The target was an EfeO-type cupredoxin-like domain-containing protein from a Chloroflexota bacterium: MARRWTIRIAACLALFTLTACADGAQPERTPRPNEVQIFEPAGQPDRWTYTPNTLSVAAGTTVTFVNHGKEFHTVTSDDPGRLFDISLDTNKTATFTFAKVGMFAYHCGVHAQMTGVIRVCDGACG

The starting design was a 90-residue minibinder: MRVFRIFRFDEDRSLRDAIDRGKDIYKRYVGSDARIHVYVESLSDATEVYRELYYFMKDNGQDSRNIRARAYPRRIGGRDVYDIVVEFSR

In silico complex, binder last:
């Protein structure tokens, strides 16, 4: 039967087979559900952005913003009511719960080209 | 509304001196409506100005809903700069 990467995780299972937890040798490349990360390709600040650039969630979902990068950013609502304005220093996370259906654009206050959107759906975004 | 402009590069002004001047303007005019522009030539300096002034206002009790801050790339007098615009209101 084929090898499975649950592996050892095995489940890991026992005692200090927590080494299977070190299967983080293959880092997660995709964002977690309801998560936005900072994307900072080295030496290319004009390409810095949020990923995914558009995230769709159901109304009432809490979205997590994560900065694993090296630079200071913000998550600042474009909404005239200023629904959120969150500092996102390196290695910090922040959350916001989107209660209302709609399209919620946001930007970084420092990096003028960094923009993103949270699409909030009535039920499944479907 | 009062508008203040601080040019980091007009004289032998350090980045710290420009930031401190912005903080002094805030302290003098808190409780009224004002806008501060700080002009710098690098993105790293723009980031530091943004962060320092925004946190200073918050740490001094300014309601974050009454702060509007953003950095804009601009061209002024043939010079490419970042214009950090910070507005605060009652």
């Amino acid at each position: 039967m084929a090898r499975r990467w649950t592996i050892r995780i095995a489940a890991c299972l026992a005692l200090f087979t927590l080494t299977a937890c070190a299967d983080g040798a293959q880092p997660e490349r995709t964002p977690r559900p309801n998560e936005v990360q900072i994307f900072e390709p080295a030496g290319q600040p004009d390409r810095w952005t949020y990923t995914p650039n558009t995230l769709s969630v159901a109304a009432g979902t809490t979205v997590t913003f994560v900065n694993h990068g090296k630079e200071f950013h913000t998550v600042t609502s474009d909404d005239p009511g200023r629904l959120f304005d969150i500092s996102l220093d390196t290695n910090k996370t922040a959350t916001f719960t989107f209660a209302k259906v709609g399209m919620f654009a946001y930007h970084c206050g420092v990096h003028a080209q960094m923009t993103g959107v949270i699409r909030v759906c009535d039920g499944a975004c479907g | 509304m009062r508008v203040f402009r601080i040019f980091r590069f007009d004289e032998d002004r350090s980045l710290r001196d420009a930031i401190d001047r912005g903080k002094d303007i805030y302290k003098r005019y808190v409780g009224s409506d004002a806008r501060i522009h700080v002009y710098v030539e690098s993105l790293s300096d723009a980031t530091e100005v943004y962060r320092e002034l925004y946190y200073f206002m918050k740490d001094n009790g300014q309601d974050s809903r009454n702060i509007r801050a953003r950095a804009y790339p601009r061209r002024i007098g043939g010079r490419d700069v970042y214009d950090i615009v910070v507005e605060f209101s009652r």

The site combined a strand surface of the target (T74, D85, S87, H107) with neighbouring loops (F72, R82, D89, G109 to H111). The binder laid its second helix, from L43 to Y55, across the target's F72 and V110 and toward the acidic D85 and D89. Its third strand ran from the target's R82 to G109, where binder A71 made a backbone-to-backbone hydrogen bond. Every structure and binding effect described here was computed, not measured. Each variant was built from the best design up to that point, called the parent sequence.

## Variant 1: Y50R, Y54F, R68Q

Together, Y50R, Y54F and R68Q were expected to lower affinity sharply. In the parent sequence, Y50 lay against the target's F72, T74, G109 and V110, Y54 hydrogen-bonded to target D85, and R68 rested on target R82. The variant could not be placed reliably. Burying a charge at 50 or losing the hydroxyl at 54 could have been costly, but the effects were inseparable.

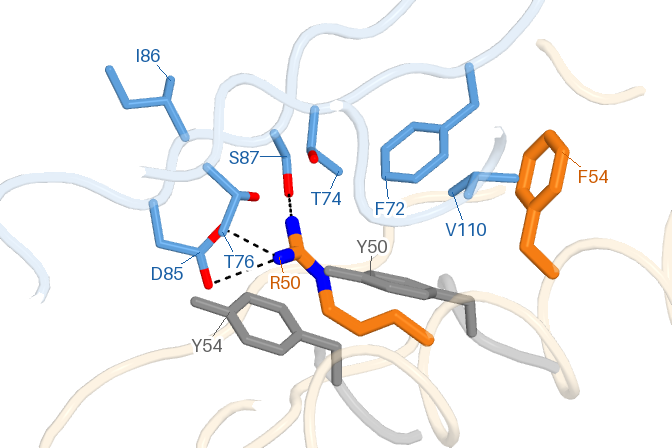
Y50R and Y54F near target F72, T74, D85 and V110, with old side chains gray, new ones orange and target residues blue. Here and below, any dashes link polar atoms that lie close in one sampled model; the description keeps to bonds found in a majority of the models.

## Variant 2: R51Q, Y55D, R70Y

The binder was modified through R51Q, Y55D and R70Y, and its predicted affinity fell steeply. R51 and Y55 had both leaned on target F72, with R51 salt-bridging to D89 and Y55 hydrogen-bonding to S87, while R70 covered the target's H107 and G109. No dependable complex emerged. Removing positive charges and adding a carboxylate plausibly suited this acidic stretch poorly.

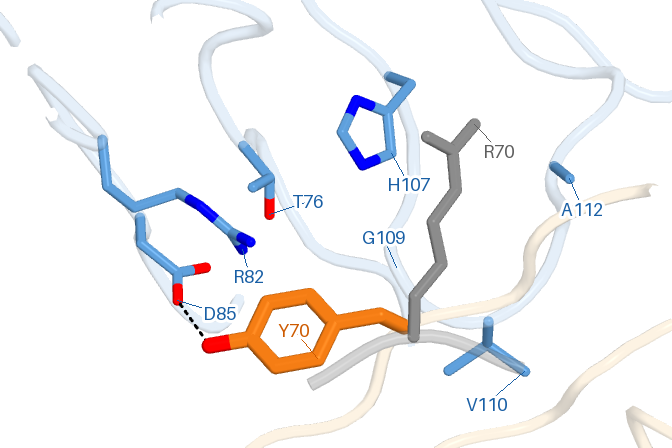
R70Y with target R82, H107, G109 and V110.

## Variant 3: T47V

In the model, T47V rendered the binder far less sticky toward the target. T47, in the second helix, had packed against the target's F72 and V110. Valine is nearly the same shape and might seem suited to such neighbours, yet the binder's position became uncertain. The contacts did not explain this.

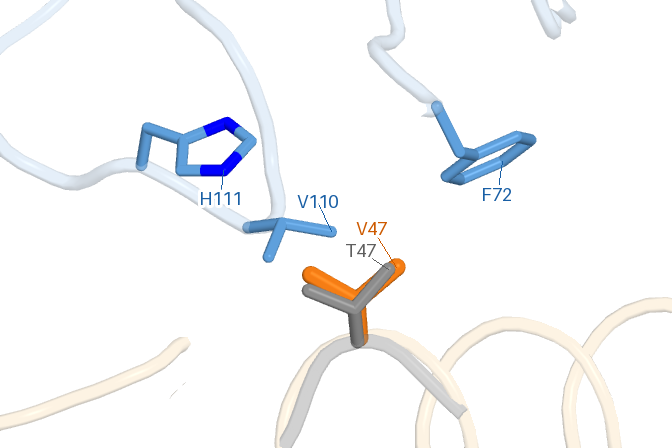
T47V laid onto the earlier design's pose, beside target F72, V110 and H111.

## Variant 4: R68W

With R68W in place, predicted binding fell. R68, on the third strand, had packed against target R82 despite their like charges. Tryptophan removed that repulsion but only grazed R82, so the packing of the long, flexible arginine was probably worth more than its charge cost.

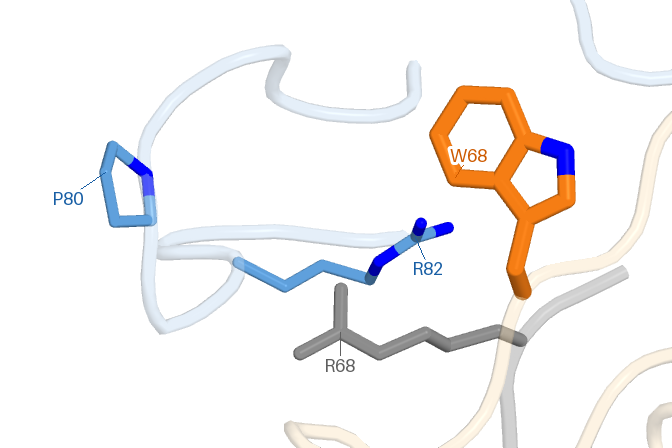
R68W with target P80 and R82.

## Variant 5: L43H, R68N, A69R

Put simply, L43H, R68N and A69R were predicted to make the binder stick less tightly. H43 kept the leucine's packing on target H111 and added hydrogen bonds to it and to E71. N68 traded packing on target R82 for a hydrogen bond, and R69 formed a salt bridge with target D85, whereas alanine had only brushed G109. New polar bonds must repay the cost of shedding water, and perhaps these did not.

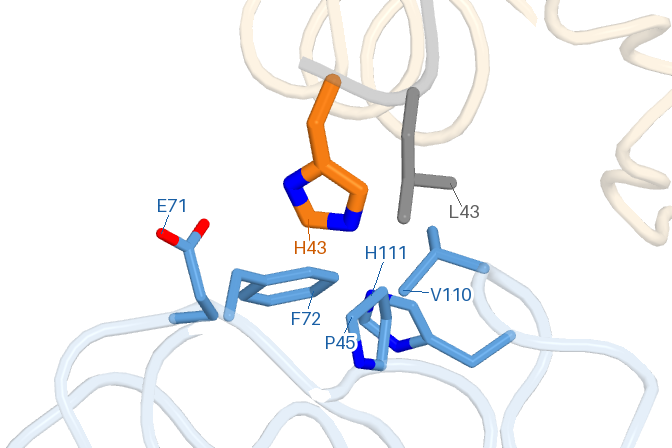
L43H among target P45, E71, F72 and H111.

## Variant 6: Y50L

The Y50L variant was compared with the parent sequence, and its modelled binding was judged far worse. The tyrosine had spanned the target's F72, T74, G109 and V110; with leucine there was no trustworthy pose. Hydrophobicity alone seemed insufficient on a patch that probably needed the reach and flat face of the ring.

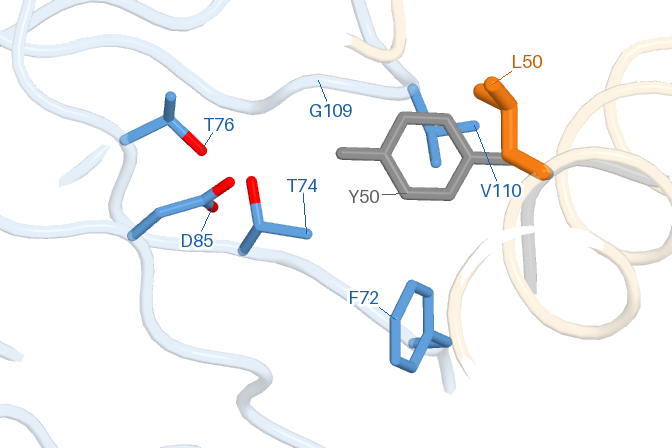
Y50L laid onto the earlier design's pose, with target F72, T74, G109 and V110.

## Variant 7: Y54R

Y54R in the binder was expected to raise affinity greatly. Tyrosine had offered target D85 a hydrogen bond, whereas arginine formed a salt bridge with it and also hydrogen-bonded to target S87. A charged group with several donors appeared well matched to this carboxylate and hydroxyl, side by side on one strand. This variant became the parent sequence.

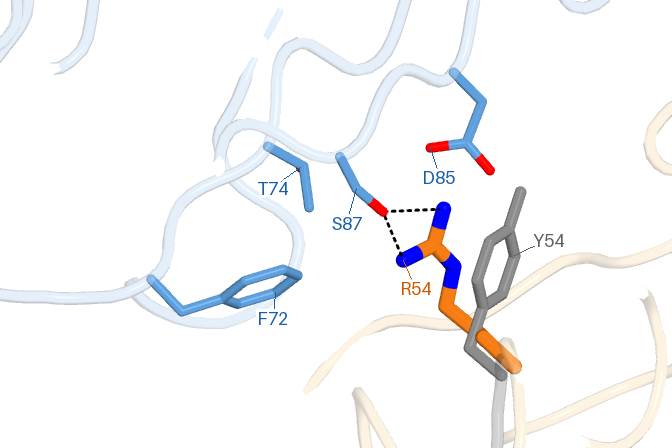
Y54R with target F72, T74, D85 and S87.

## Variant 8: I76L

The binder was altered through I76L, and its computed affinity held steady. Neither side chain at this third-strand position made lasting contact with the target, and the edit was not kept.

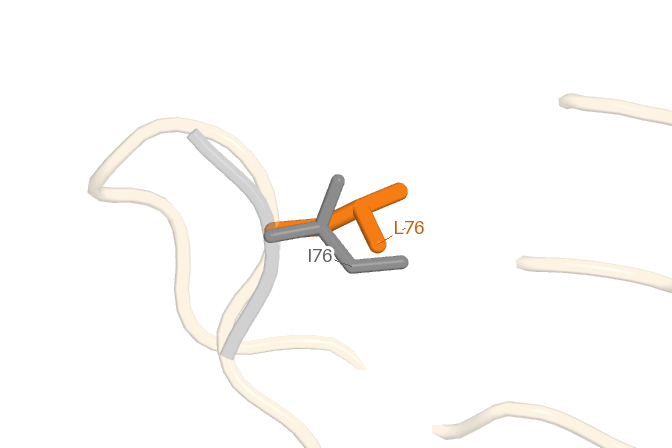
I76L, with no target residue close enough to be drawn.

## Variant 9: R51I, R70S, P73K

As modelled, R51I, R70S and P73K left the binder much less sticky, and it settled in a different pose. I51 lost the arginine's hold on target F72 and D89, and K73 lost the proline's packing on target A112. S70 merely skimmed the target's D79, P80 and M103, away from H107 and G109. Losing these anchors together probably let the binder slip.

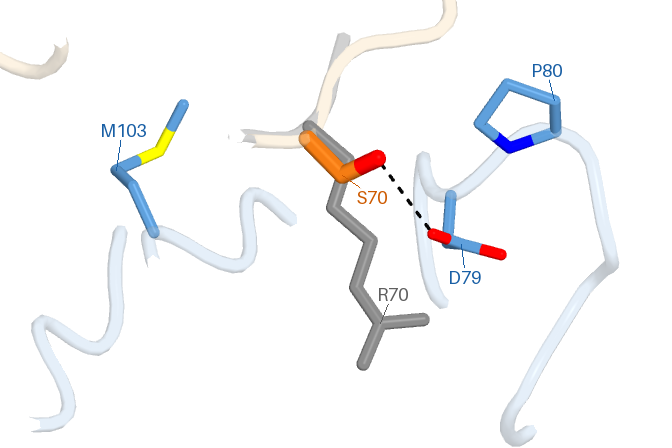
R70S near target D79, P80 and M103, with the old binder laid onto the new pose.

## Variant 10: R51V, K58Y, R70H

With R51V, K58Y and R70H in place, predicted binding dropped heavily, and no reliable pose was found. Valine could not replace the salt bridge from R51 to target D89, and histidine had less reach than R70, which had covered target H107 and G109. Tyrosine removed a lysine lying lightly against target D85 and S87. Reduced positive charge was a plausible shared cause.

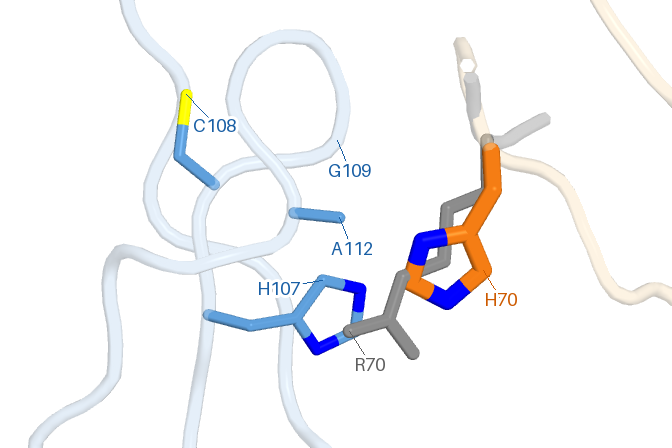
R70H with target H107, C108, G109 and A112.

## Variant 11: G77D

In short, G77D was predicted to leave the binder sticking just as before. Neither glycine nor aspartate at this loop position engaged the target, and the parent sequence stood.

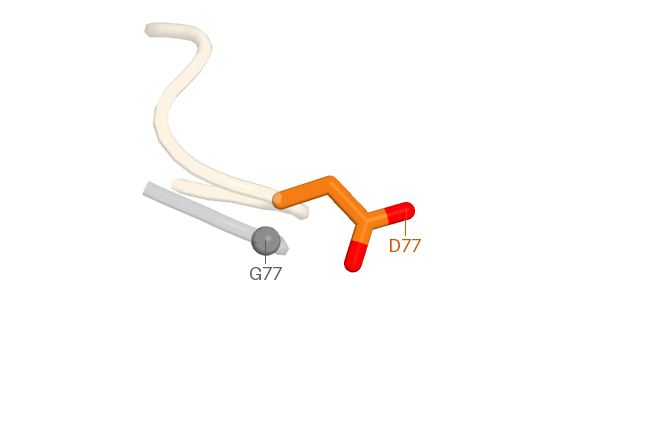
G77D, with no target residue within drawing range.

## Variant 12: L43N, Y50F, R54Y

The variant carrying L43N, Y50F and R54Y was judged far worse than the parent sequence in computed binding. F50 retained the tyrosine's packing partners, but N43 only brushed target W48 and H111, where leucine had packed on H111. Y54 reverted to a hydrogen bond with target D85, giving up the salt bridge and the bond to S87. Elsewhere, binder T47 and Y55 gained packing on target V110 and F72 respectively, while P73 left A112. Given variant 7, the reversal at 54 likely explained much of the loss.

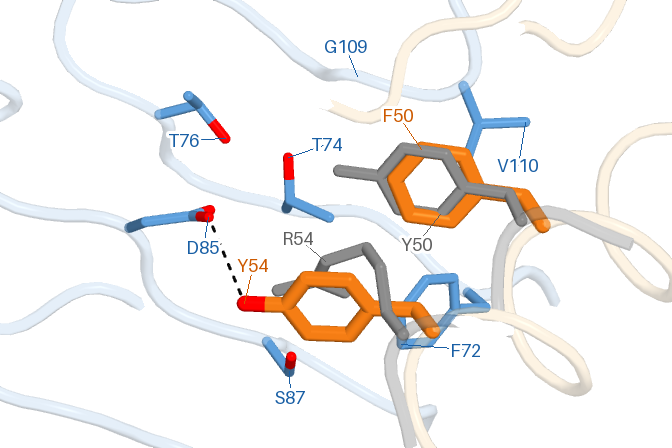
Y50F and R54Y with target F72, T74, D85, S87 and V110.

## Variant 13: D10E

D10E was expected to leave affinity intact. It lengthened an acidic side chain in a binder loop that had no steady contact with the target before or after, and it was not adopted here.

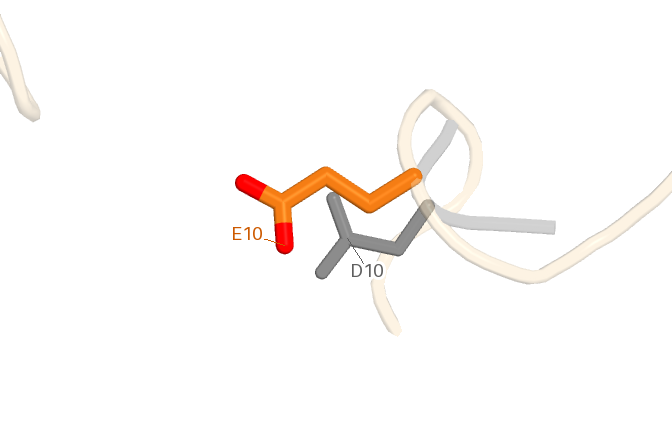
D10E, with no target residue near enough to show.

## Variant 14: R51A, R54Q, R70H

The binder received R51A, R54Q and R70H, and its predicted affinity plunged. These edits removed the salt bridges to target D89 and D85 and changed the side chain lying on target H107 and G109. No convincing complex remained. Glutamine can donate hydrogen bonds but cannot pair charges, so the result fitted a need for arginines without singling one out.

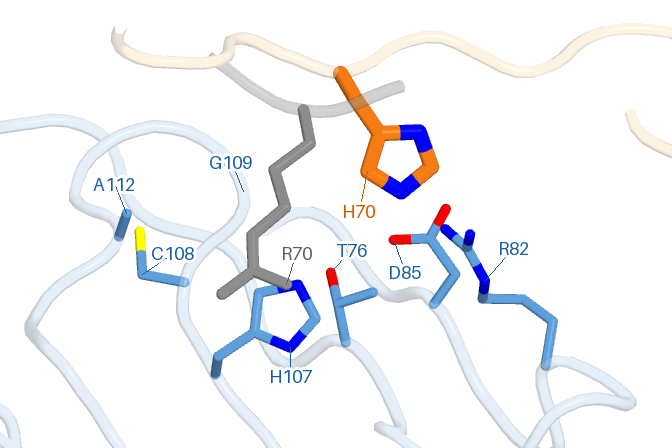
R70H with target D85, H107, G109 and A112.

## Variant 15: D10E, D12A, A46L

In the prediction, D10E, D12A and A46L made the binder stickier. Loop positions 10 and 12 stayed clear of the target, but L46, in the second helix, reached target V110, which alanine had not. Binder L43 shifted from target H111 to P45 and W48, and R54 gained packing on F72, while binder T47 and P73 lost theirs on F72 and A112. The new hydrophobic contact was the likeliest contributor, though A46L was never tested alone and D12A also removed a negative charge. All three edits entered the parent sequence.

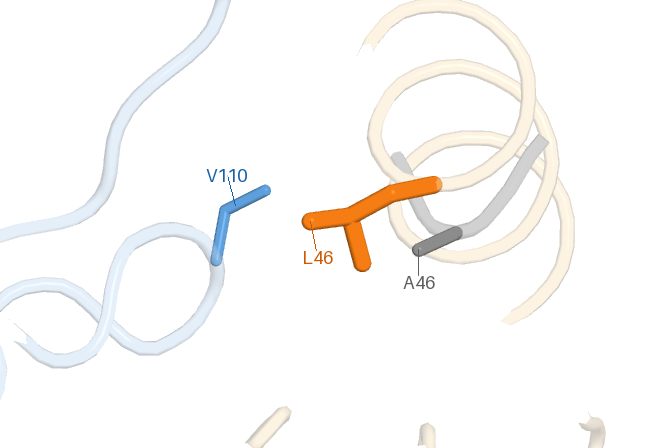
A46L beside target V110.

## Variant 16: G77D

With G77D placed in the new parent sequence, predicted binding stayed level. The loop residue again made no sustained contact with the target, and glycine was retained.

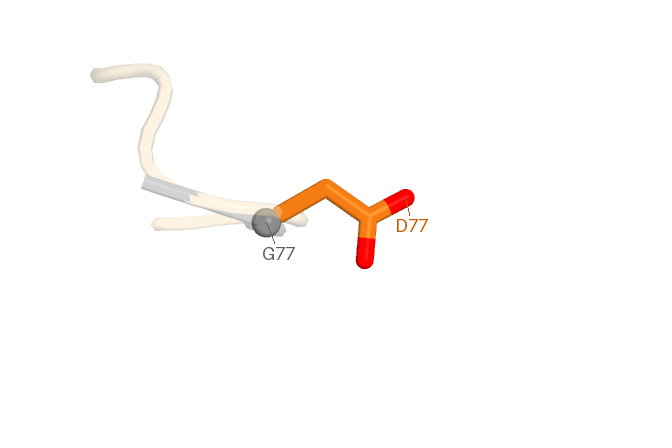
G77D, with no target residue close enough to appear.

## Variant 17: K58I

Put plainly, K58I was predicted to make the binder stick far less tightly. K58, in the second helix, had only skirted target D85 and S87, and isoleucine made no steady contact. Binder R68 also lost a hydrogen bond to the backbone of target P80, and R70 its packing on G109. So light a contact hardly explained so large a loss, although the lysine's charge may have attracted D85 from a distance.

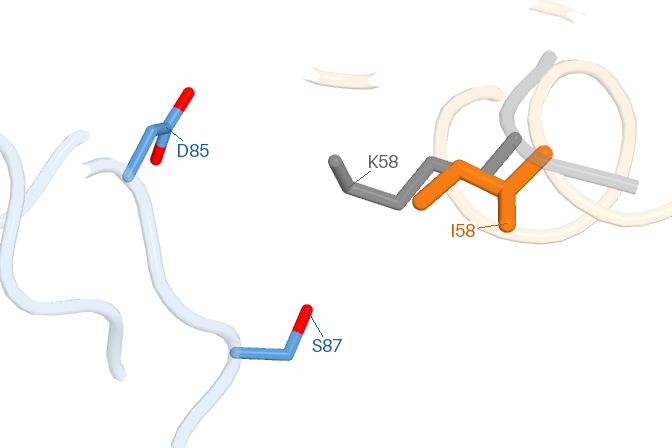
K58I with target D85 and S87.

## Variant 18: F7K

Set against the parent sequence, the F7K variant was judged equivalent in modelled binding. Despite the large change in chemistry, neither residue at this first-strand position engaged the target. The edit was not carried forward.

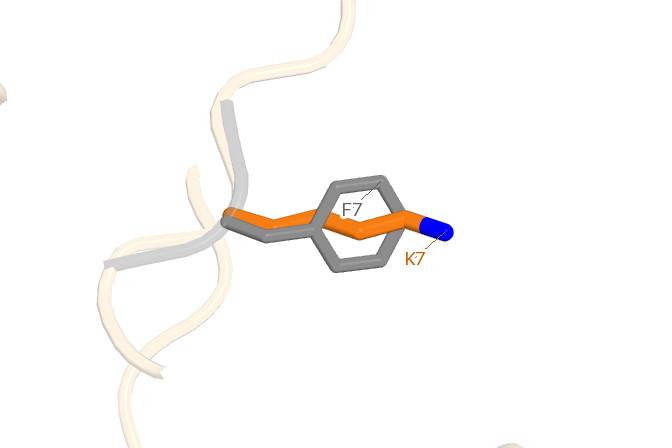
F7K, with no target residue close enough to be drawn.

## Variant 19: Y50H

Y50H was expected to lower affinity. Histidine still packed on the target's F72 and V110, but lost T74 and G109, and the pose changed. The smaller, more polar ring apparently could not cover the whole patch, consistent with the result for leucine. Tyrosine stayed.

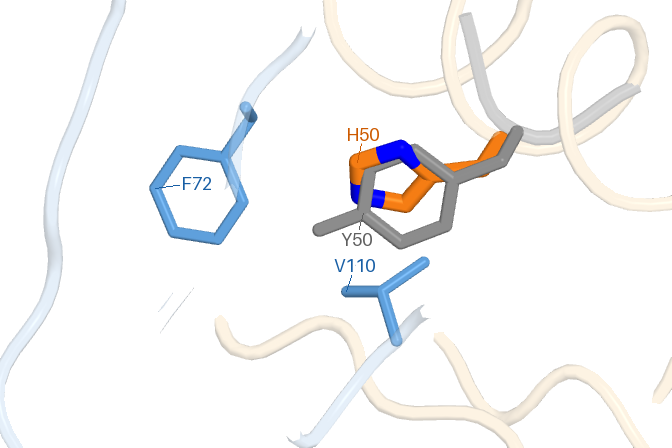
Y50H with target F72 and V110, the old binder laid onto the new pose.

## The final design and what the target wants

The best design was variant 15, carrying D10E, D12A, A46L and Y54R: MRVFRIFRFEEARSLRDAIDRGKDIYKRYVGSDARIHVYVESLSDLTEVYRELRYFMKDNGQDSRNIRARAYPRRIGGRDVYDIVVEFSR

Its interface was modelled with confidence, and its predicted binding was far better than that of the starting design.

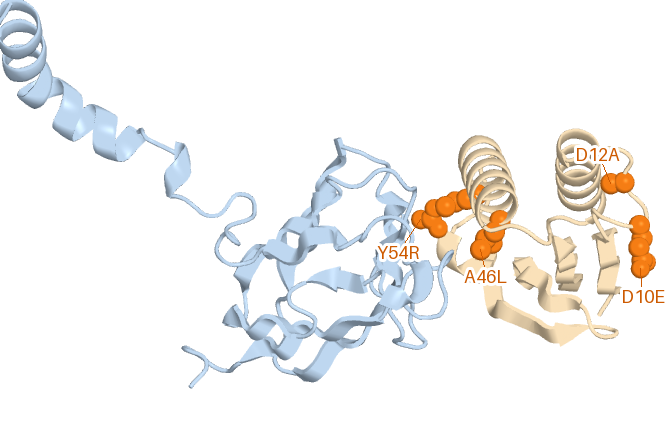
The whole final complex, with the target pale blue, the binder pale orange and side chains that differ from the start as orange spheres.

The predictions favored a hydrophobic centre bordered by positive charge. At binder position 50, a large aromatic ring covered the target's F72, T74, G109 and V110; tyrosine outperformed leucine and histidine, while phenylalanine kept the contacts but was never tested alone. Binder L46 on V110, L43 on P45 and W48, and Y55 on F72 and S87 extended that packing, and A71 paired its backbone with target G109.

The clearest gain came from arginine at 54, facing target D85 and S87. The models also favored keeping R51 opposite target D89 and R70 over H107 and G109, although these were only ever replaced together. Single edits supported retaining the binder's K58, R68 and T47, even though their contacts looked slight, electrostatically awkward or easily replaced.

The predictions argued against stripping positive charge from the side facing D85 and D89, shrinking the ring at 50, or assuming that extra hydrogen bonds meant tighter binding. The single edits away from the interface, at binder positions 7, 10, 76 and 77, made no appreciable computed difference.